Side-chain replacements in a minibinder against a bacterial tRNA-specific adenosine deaminase

A binder for this site on bacterial tRNA-specific adenosine deaminase faces a mixed chemical surface. Nonpolar side chains from a strand and a helix lie beside loops bearing glutamates, a histidine and backbone polar groups, so covering the former risks depriving the latter of water. The structures are models, and every effect on binding comes from computation rather than experiment.

Target sequence: MTDSGDALPCSDVDASFMREAIAEARLAEAKGEVPVGCVIVLEGAIVGRGHNLRETMQDPTAHAEMIALRQAASTIGSWRLEHAIAYVTLEPCPMCAGALVNARVARVVYGADDPKAGATTTLYTIGSDPRLNHRFVLVPQVLGGECGALLTDFFGRIRAARRAARAGITPDVPPPPAKPRRDQEPEGG

Starting 65-residue binder: MTPKERFEEAARKVEEAAKDPKVDKETIDRIVKLMRAYRAAGGDEEKIEPLAEALLGVYEKIRRQ

Computed backbone of the complex, before any changes:
Amino acid sequence: MTDSGDALPCSDVDASFMREAIAEARLAEAKGEVPVGCVIVLEGAIVGRGHNLRETMQDPTAHAEMIALRQAASTIGSWRLEHAIAYVTLEPCPMCAGALVNARVARVVYGADDPKAGATTTLYTIGSDPRLNHRFVLVPQVLGGECGALLTDFFGRIRAARRAARAGITPDVPPPPAKPRRDQEPEGG
Amino acid sequence: MTPKERFEEAARKVEEAAKDPKVDKETIDRIVKLMRAYRAAGGDEEKIEPLAEALLGVYEKIRRQ
């Protein structure tokens, strides 16, 4: 039986929007940025998109979520993004988790955990902390394997380029940016 | 259709559907917010296109109730 005419299950809708966030992460990757992407969805429509632009903009706050949130707020004409759902390929850092709280986002769906900087589950519980004046529903690990692979592949290329440089071998591919924004693996020596 | 025409068509559908007393206040507030955003967009098609899509999303939720 085909799915023609049937509504997608809730998890399939989340996966579809996470794939849109992954497409944004690919745009970051093409620019030599750490491949993190985000889309903000309201009523089934993407009202904001973003990807990591820290190196491109030389802006320490130019995370995927921050870019997407600014676009969504501009589109809606309001800083309040009530009922919006954020889809981001990597667990939000403390800055972005706080920004999502400030924006009144209803749900945050993320791909891969961030063992170094994740602030919604890993290091902190921003978004679930009752001391704050807003909480969002957190949905972890949607397409987590795919989202994690983006980062593993990216940092693997950085590590390979660093090894080749120490050995005096020019790599076949362009080197990645000197210092990745999202610390998904230890800094190599 | 242009994004403006799409929004205005969705607005007509939503206004008719919102006459149903089952439509809750939260949904009405969301419609009002989208209408305000449309007016504030000032014809900017990059803003209007996702607003039209969102308003259609609201309409589809009302219709499926």
């Amino acid at each position: 039986m085909t799915d023609s005419g049937d509504a997608l299950p809730c998890s399939d809708v989340d996966a579809s929007f996470m794939r849109e966030a992954i497409a944004e992460a690919r745009l970051a990757e093409a620019k030599g940025e750490v491949p993190v992407g985000c889309v903000i969805v309201l009523e089934g429509a993407i009202v904001g998109r973003g990807h990591n632009l820290r190196e491109t903009m030389q802006d320490p706050t130019a995370h995927a979520e921050m870019i997407a949130l600014r676009q969504a707020a501009s589109t809606i004409g309001s800083w309040r993004l009530e009922h919006a759902i954020a889809y981001v390929t990597l667990e939000p850092c403390p800055m972005c988790a706080g920004a999502l709280v400030n924006a009144r986002v209803a749900r945050v769906v993320y791909g891969a955990d961030d063992p170094k900087a994740g602030a919604t589950t890993t290091l902190y519980t921003i978004g679930s902390d009752p001391r704050l004046n807003h909480r969002f529903v957190l949905v972890p690990q949607v397409l987590g394997g795919e989202c994690g692979a983006l980062l593993t592949d990216f940092f693997g290329r950085i590590r390979a380029a660093r090894r080749a440089a120490r050995a005096g071998i020019t790599p076949d591919v362009p080197p990645p940016p000197a210092k990745p924004r999202r610390d998904q693996e230890p800094e190599g020596g | 259709m242009t994004p403006k025409e799409r929004f205005e068509e969705a607005a007509r559908k939503v206004e008719e559907a919102a006459k149903d007393p089952k439509v809750d206040k939260e949904t009405i507030d969301r419609i009002v917010k989208l209408m305000r955003a449309y007016r504030a967009a000032g014809g900017d098609e990059e803003k209007i296109e996702p607003l039209a899509e969102a308003l259609l999303g609201v309409y589809e939720k009302i219709r499926r109730q």

The binder engages through its second and third helices. From the second, E26 and R30 meet the target's H83, while K33 and A37 rest on its I76. From the third, K47, P50 and L51 gather around target T75, and E53 lies against target A45. Binder R30, V58 and K61 all reach target E43. Replacements always refer to the binder, and each candidate is built on and compared with the baseline, meaning the best design so far.

The first candidate combines E26H and A54L, and predicted binding falls sharply. Binder E26 hydrogen-bonds to target H83, while A54 only grazes target L42, E43 and A45. The variant has no reliable docked structure. Losing the carboxylate or crowding the strand with leucine could each be responsible.

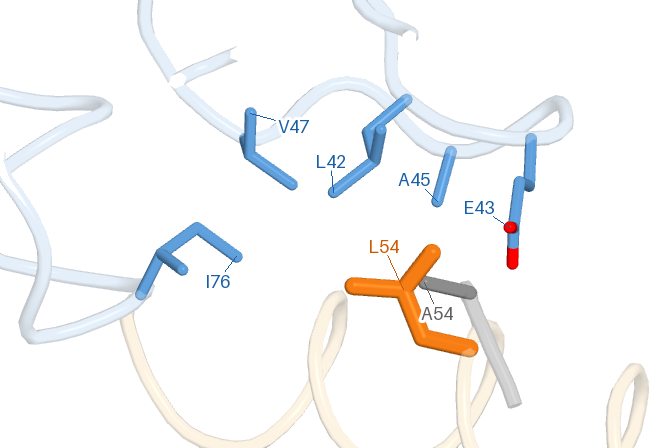
A54L is shown by target L42, E43 and A45, with the old side chain gray, the new one orange and target residues blue. Dashes in these pictures mark polar contacts in a single prediction; only those that persist from model to model count as bonds in the text.

K33W is expected to make the binder far less potent than the baseline. The lysine lies along target I76 and hydrogen-bonds to the backbone of target R80. With tryptophan, the model finds no convincing placement for the binder, perhaps because the rigid double ring fits poorly here.

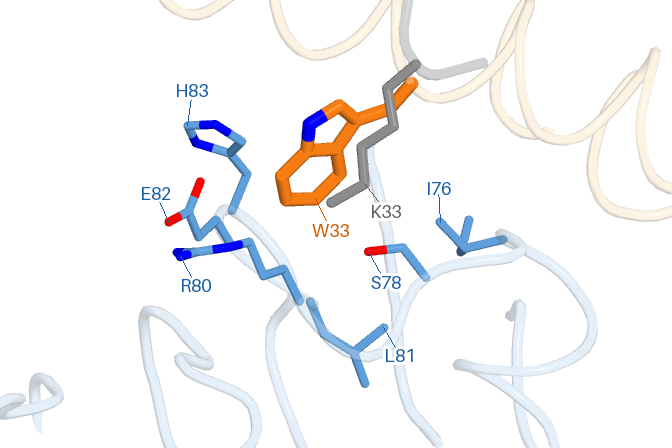
K33W is shown with target I76, R80 and H83.

The K33R variant gives a large loss of predicted affinity. Arginine keeps the charge and could in principle donate a hydrogen bond to target R80, yet the binding mode becomes uncertain. Positive charge alone is evidently insufficient at this position.

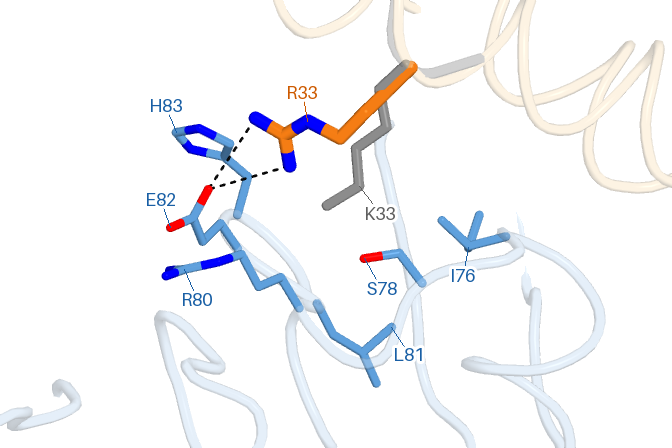
K33R is shown beside target I76, R80 and E82.

Introduced into this binder, P3S is a neutral change for modelled binding. Neither proline nor serine at this first-helix position makes a lasting contact with the target, and P3 stays.

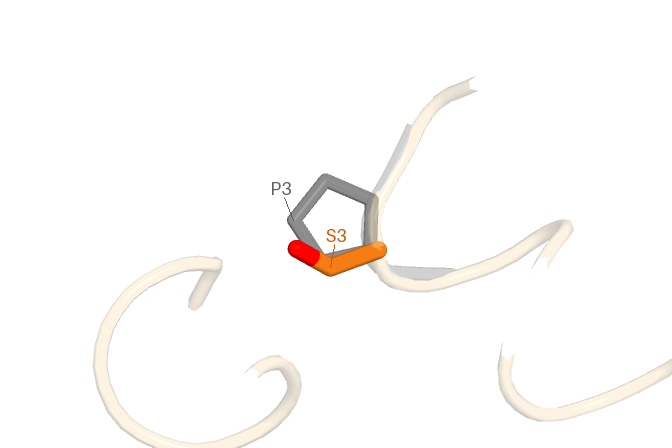
P3S is shown with no target residue near enough to draw.

Set against the baseline, A37E has far inferior computed binding. The alanine methyl group sits on target I76, and the glutamate variant cannot be placed with confidence. A longer, charged side chain probably fits badly against this hydrocarbon, which offers nothing to compensate for lost hydration.

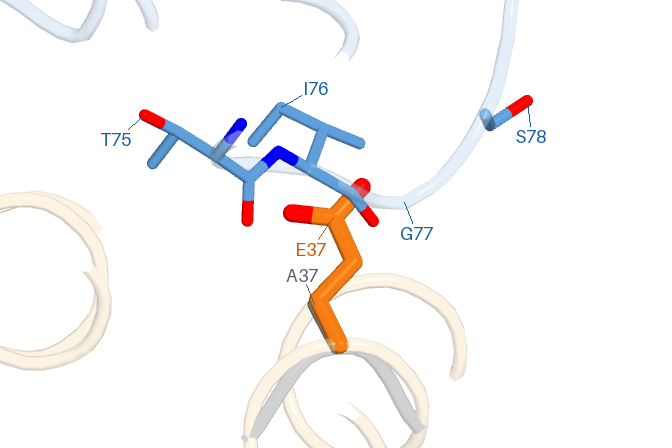
A37E, laid onto the earlier design's pose, is shown near target T75, I76 and G77.

With E26T and L51N together, predicted binding drops steeply. Threonine shortens the binder side chain that reaches target H83, and asparagine puts a polar amide where leucine covers target T75. No dependable complex emerges, and the two effects cannot be separated.

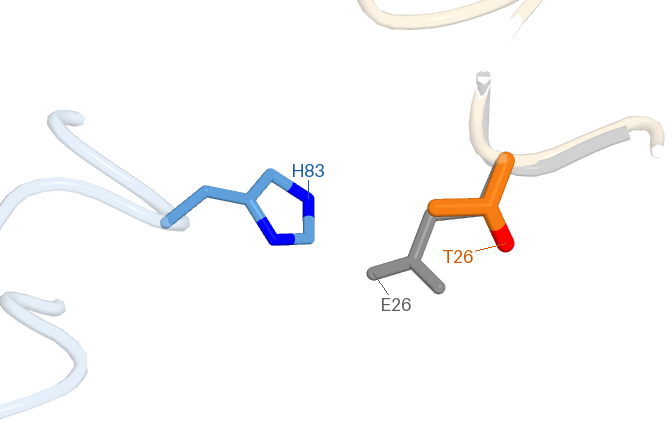
E26T, laid onto the earlier design's pose, is shown with target H83.

K33I is predicted to make the binder more potent. Isoleucine gives up the lysine's hydrogen bond to target R80 and only brushes target L42, I76, E82 and H83, while binder E26 loses its packing on H83. These contacts do not explain the gain, although removing a charge from partly nonpolar surroundings may help. K33I enters the baseline.

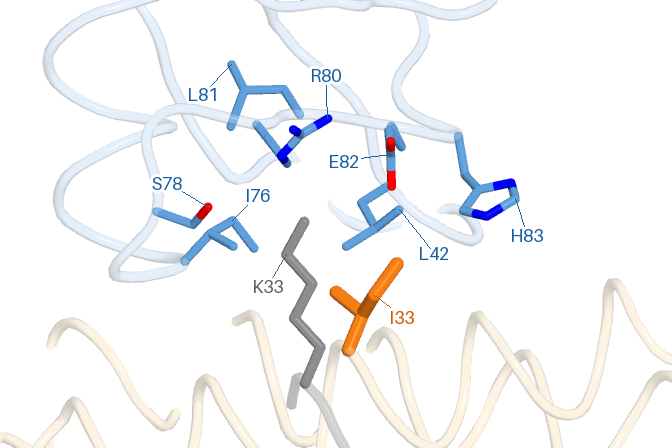
K33I is shown among target L42, I76, E82 and H83.

For V58E, the computed result is a severe loss of affinity. The valine rests against target E43, and its replacement leaves no well-defined complex. Repulsion between neighboring carboxylates is a plausible cause.

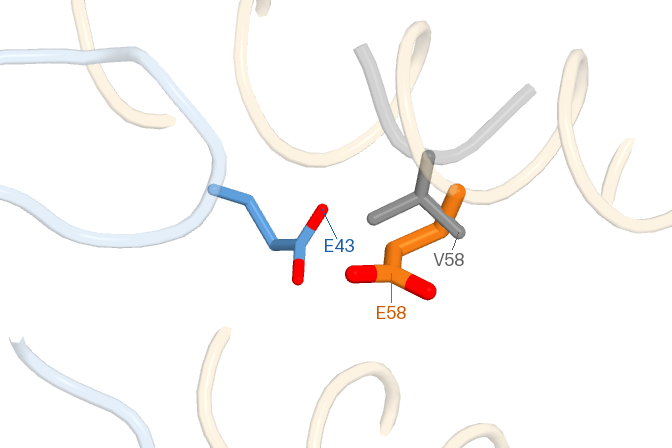
V58E is shown next to target E43.

Introduced together, A40R and E53K improve predicted binding. Binder A40 scarcely reaches target G77, whereas arginine lies against it and hydrogen-bonds to its backbone. At binder position 53, lysine keeps the contact with target A45 while reversing the charge, which may suit a site containing glutamates. Neither replacement can be credited alone, and both are carried forward.

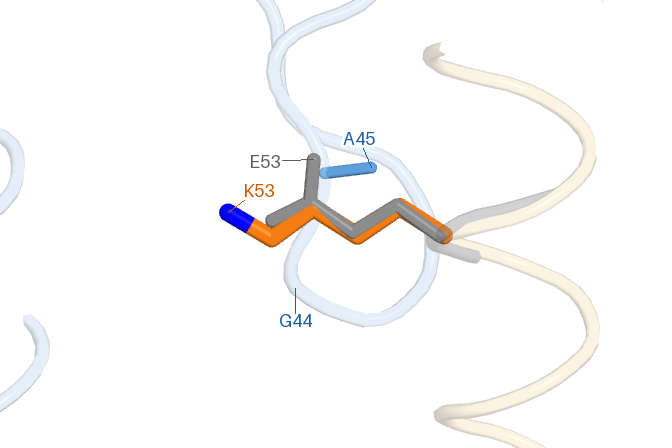
E53K is shown beside target G44 and A45.

The candidate carrying A37K and K53R proves far inferior to the baseline in modelled binding. The original residues contact target I76 and A45, respectively, and the variant has no trustworthy pose. A37K echoes A37E in placing a long, charged side chain against I76, which makes it the likelier cause, but K53R is not excluded.

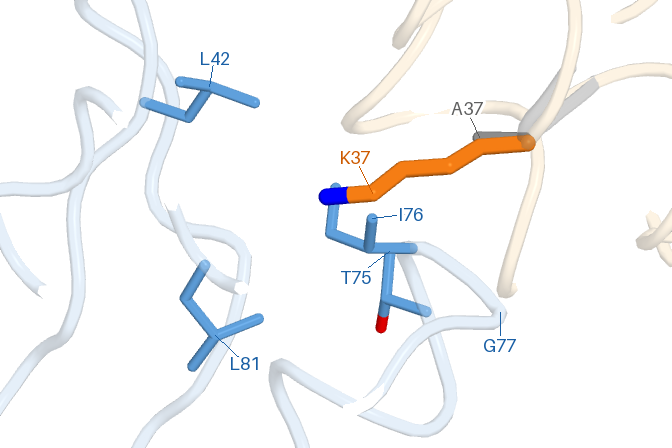
A37K, laid onto the earlier design's pose, is shown near target L42, T75 and I76.

With R30L and K61R, predicted binding rises. Binder R30 has a salt bridge to target E43 and, in this baseline, a hydrogen bond to target H83. Leucine forfeits both but stays against those residues and adds nonpolar contact with target L42. Arginine at binder position 61 preserves the lysine's salt bridge to E43. Covering L42 while keeping a charged partner for E43 may explain the gain, and the pair joins the baseline.

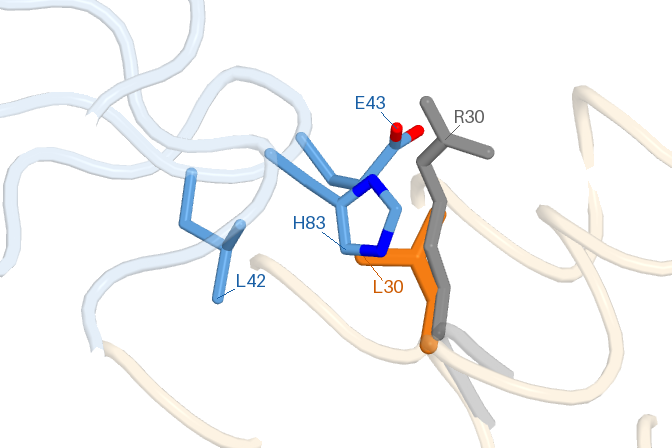
R30L is shown with target L42, E43 and H83.

R40Q with K47D is expected to leave the binder much less potent. Glutamine loses the arginine's hydrogen bond to target G77 and makes only glancing contact. Binder K47, which here hydrogen-bonds to target S74 and lies against S74 and T75, becomes an aspartate that hardly reaches T75. Contacts and positive charge disappear at both positions, so the blame cannot be divided from this candidate.

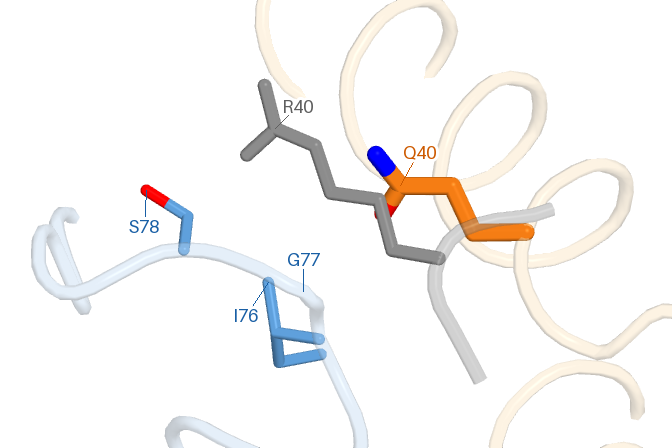
R40Q is shown near target I76, G77 and S78.

The I33F variant shows a loss of predicted affinity. Phenylalanine presses on target L42, I76 and H83, making closer contact than isoleucine, and binder L34 and A54 also settle against L42. Binder E26 loses the packing on H83 that it has in this baseline, but that also happened with K33I, so the contacts leave the decline unexplained.

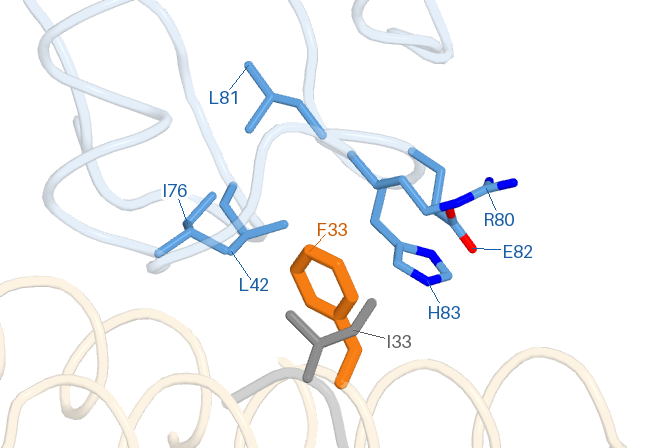
I33F is shown among target L42, I76 and H83.

G57N is an improvement for computed binding. Glycine, lacking a side chain, only skims target E43, whereas asparagine hydrogen-bonds to that residue's backbone. Binder L30 loses its contact with E43, but the new bond plausibly outweighs this, and replacing glycine may also steady the third helix. G57N is retained.

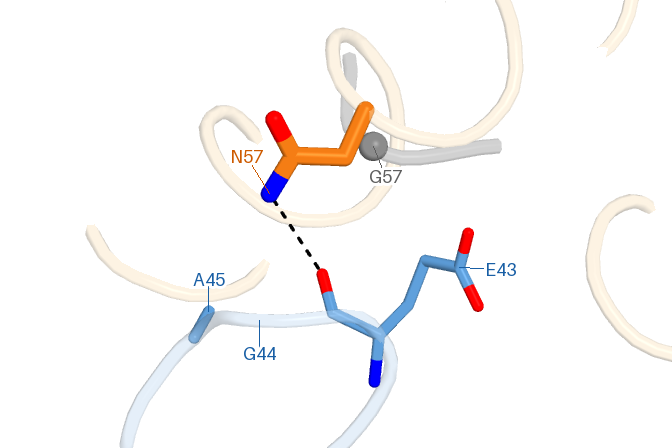
G57N is shown beside target E43, G44 and A45.

Compared with the baseline, I33Y is essentially indistinguishable in predicted binding. Tyrosine lies against target L42, I76 and H83 and restores a hydrogen bond to the R80 backbone, which phenylalanine's side chain cannot make. Elsewhere, binder L34 gains contact with L42 and K47 bonds to the backbone of target S74, but L30 shifts from L42 to E43 and R40 loses its bond to G77. Gains and losses may cancel, and I33 stays.

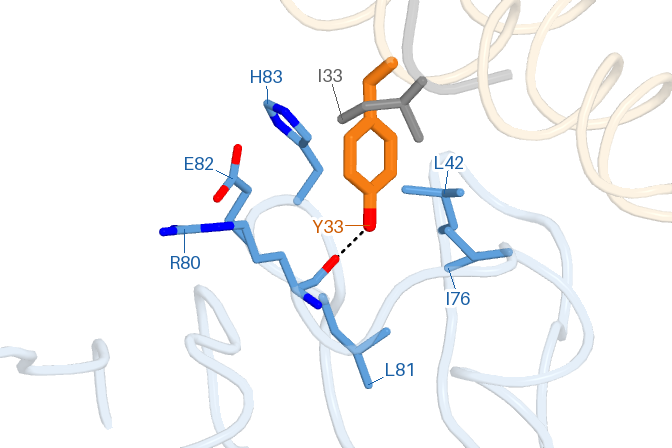
I33Y is shown with target L42, I76, R80 and H83.

With L34I, modelled binding holds steady. Both isomers make only marginal contact with target L42. Binder K47 gains a hydrogen bond to the backbone of target S74 and binder L30 slips off L42, with no evident net benefit, so L34 is kept.

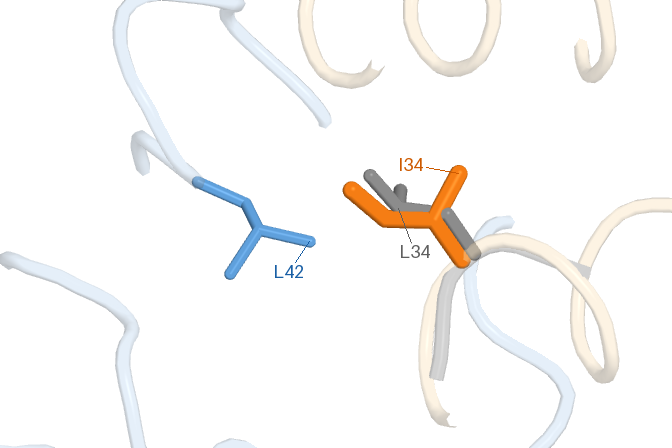
L34I is shown near target L42.

R40N is predicted to leave the binder about as potent as the baseline. Asparagine only brushes target I76 and G77, and the arginine's hydrogen bond is gone. That bond therefore appears dispensable, which hints that E53K and K47D mattered more than their position-40 partners in the earlier pairs, though neither is tested alone. R40 remains.

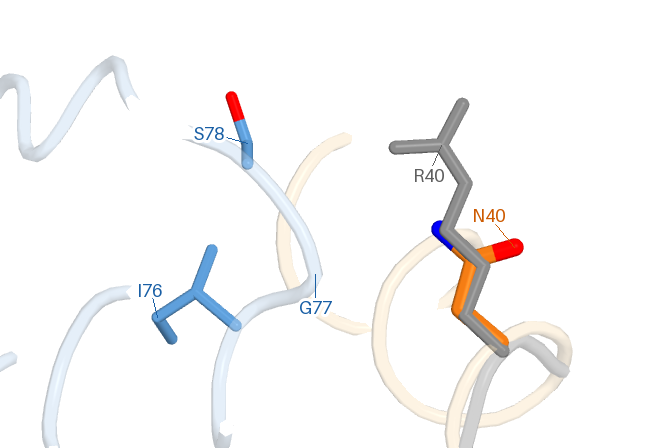
R40N is shown near target I76, G77 and S78.

The L34V variant gives parity in predicted affinity. Valine, like leucine, just grazes target L42, and binder N57 gains packing on target E43. Position 34 seems peripheral enough to accept any of these branched hydrocarbons, and the baseline is unchanged.

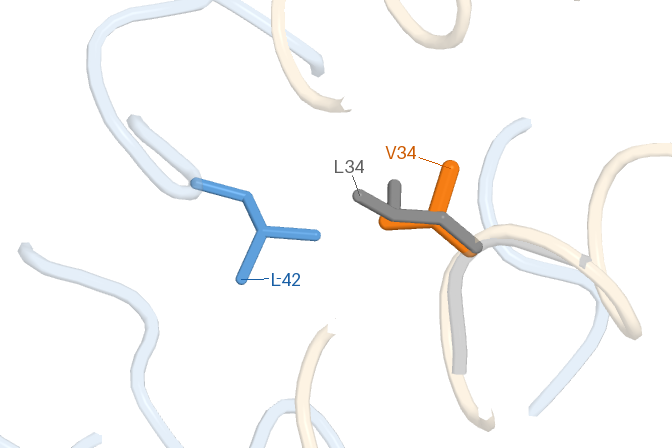
L34V is shown near target L42, with the old binder laid onto the new pose.

The best design overall is the G57N candidate, which carries R30L, K33I, A40R, E53K, G57N and K61R. Its predicted binding is far better than that of the starting binder, and its interface is modelled with confidence.

Final sequence: MTPKERFEEAARKVEEAAKDPKVDKETIDLIVILMRAYRRAGGDEEKIEPLAKALLNVYERIRRQ

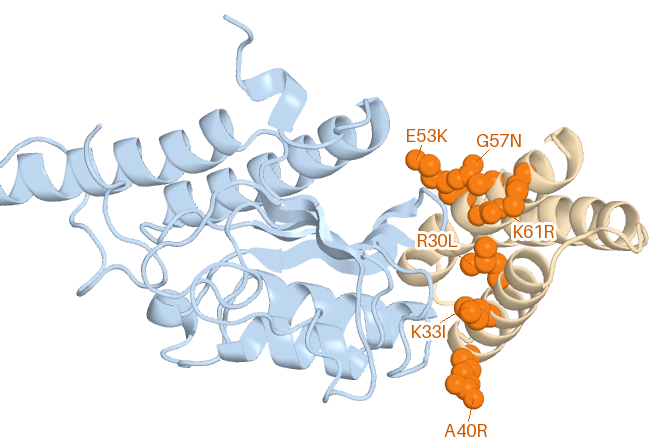
The final complex is shown with the target pale blue, the binder pale orange and side chains that differ from the start as orange spheres.

The predictions favor modest nonpolar side chains over target L42 and I76: leucine at binder position 30, isoleucine at 33 and alanine at 37. At 33, tyrosine does about as well as isoleucine and phenylalanine does worse, while tryptophan and arginine fall far below even the original lysine. More contact is thus no guarantee of a better prediction. Around target E43, the favored arrangement is a backbone hydrogen bond from N57, nonpolar contact from V58 and a salt bridge from a basic residue at 61.

The preferred design also keeps binder E26 against target H83, K47 and L51 on the helix at target S74 and T75, and K53 against target A45, although these choices rest only on paired replacements. Binder positions 3, 34 and 40 tolerate the single replacements tried. The models argue against a long, charged side chain at 37, a carboxylate at 58 and, less certainly, an acidic residue at 47.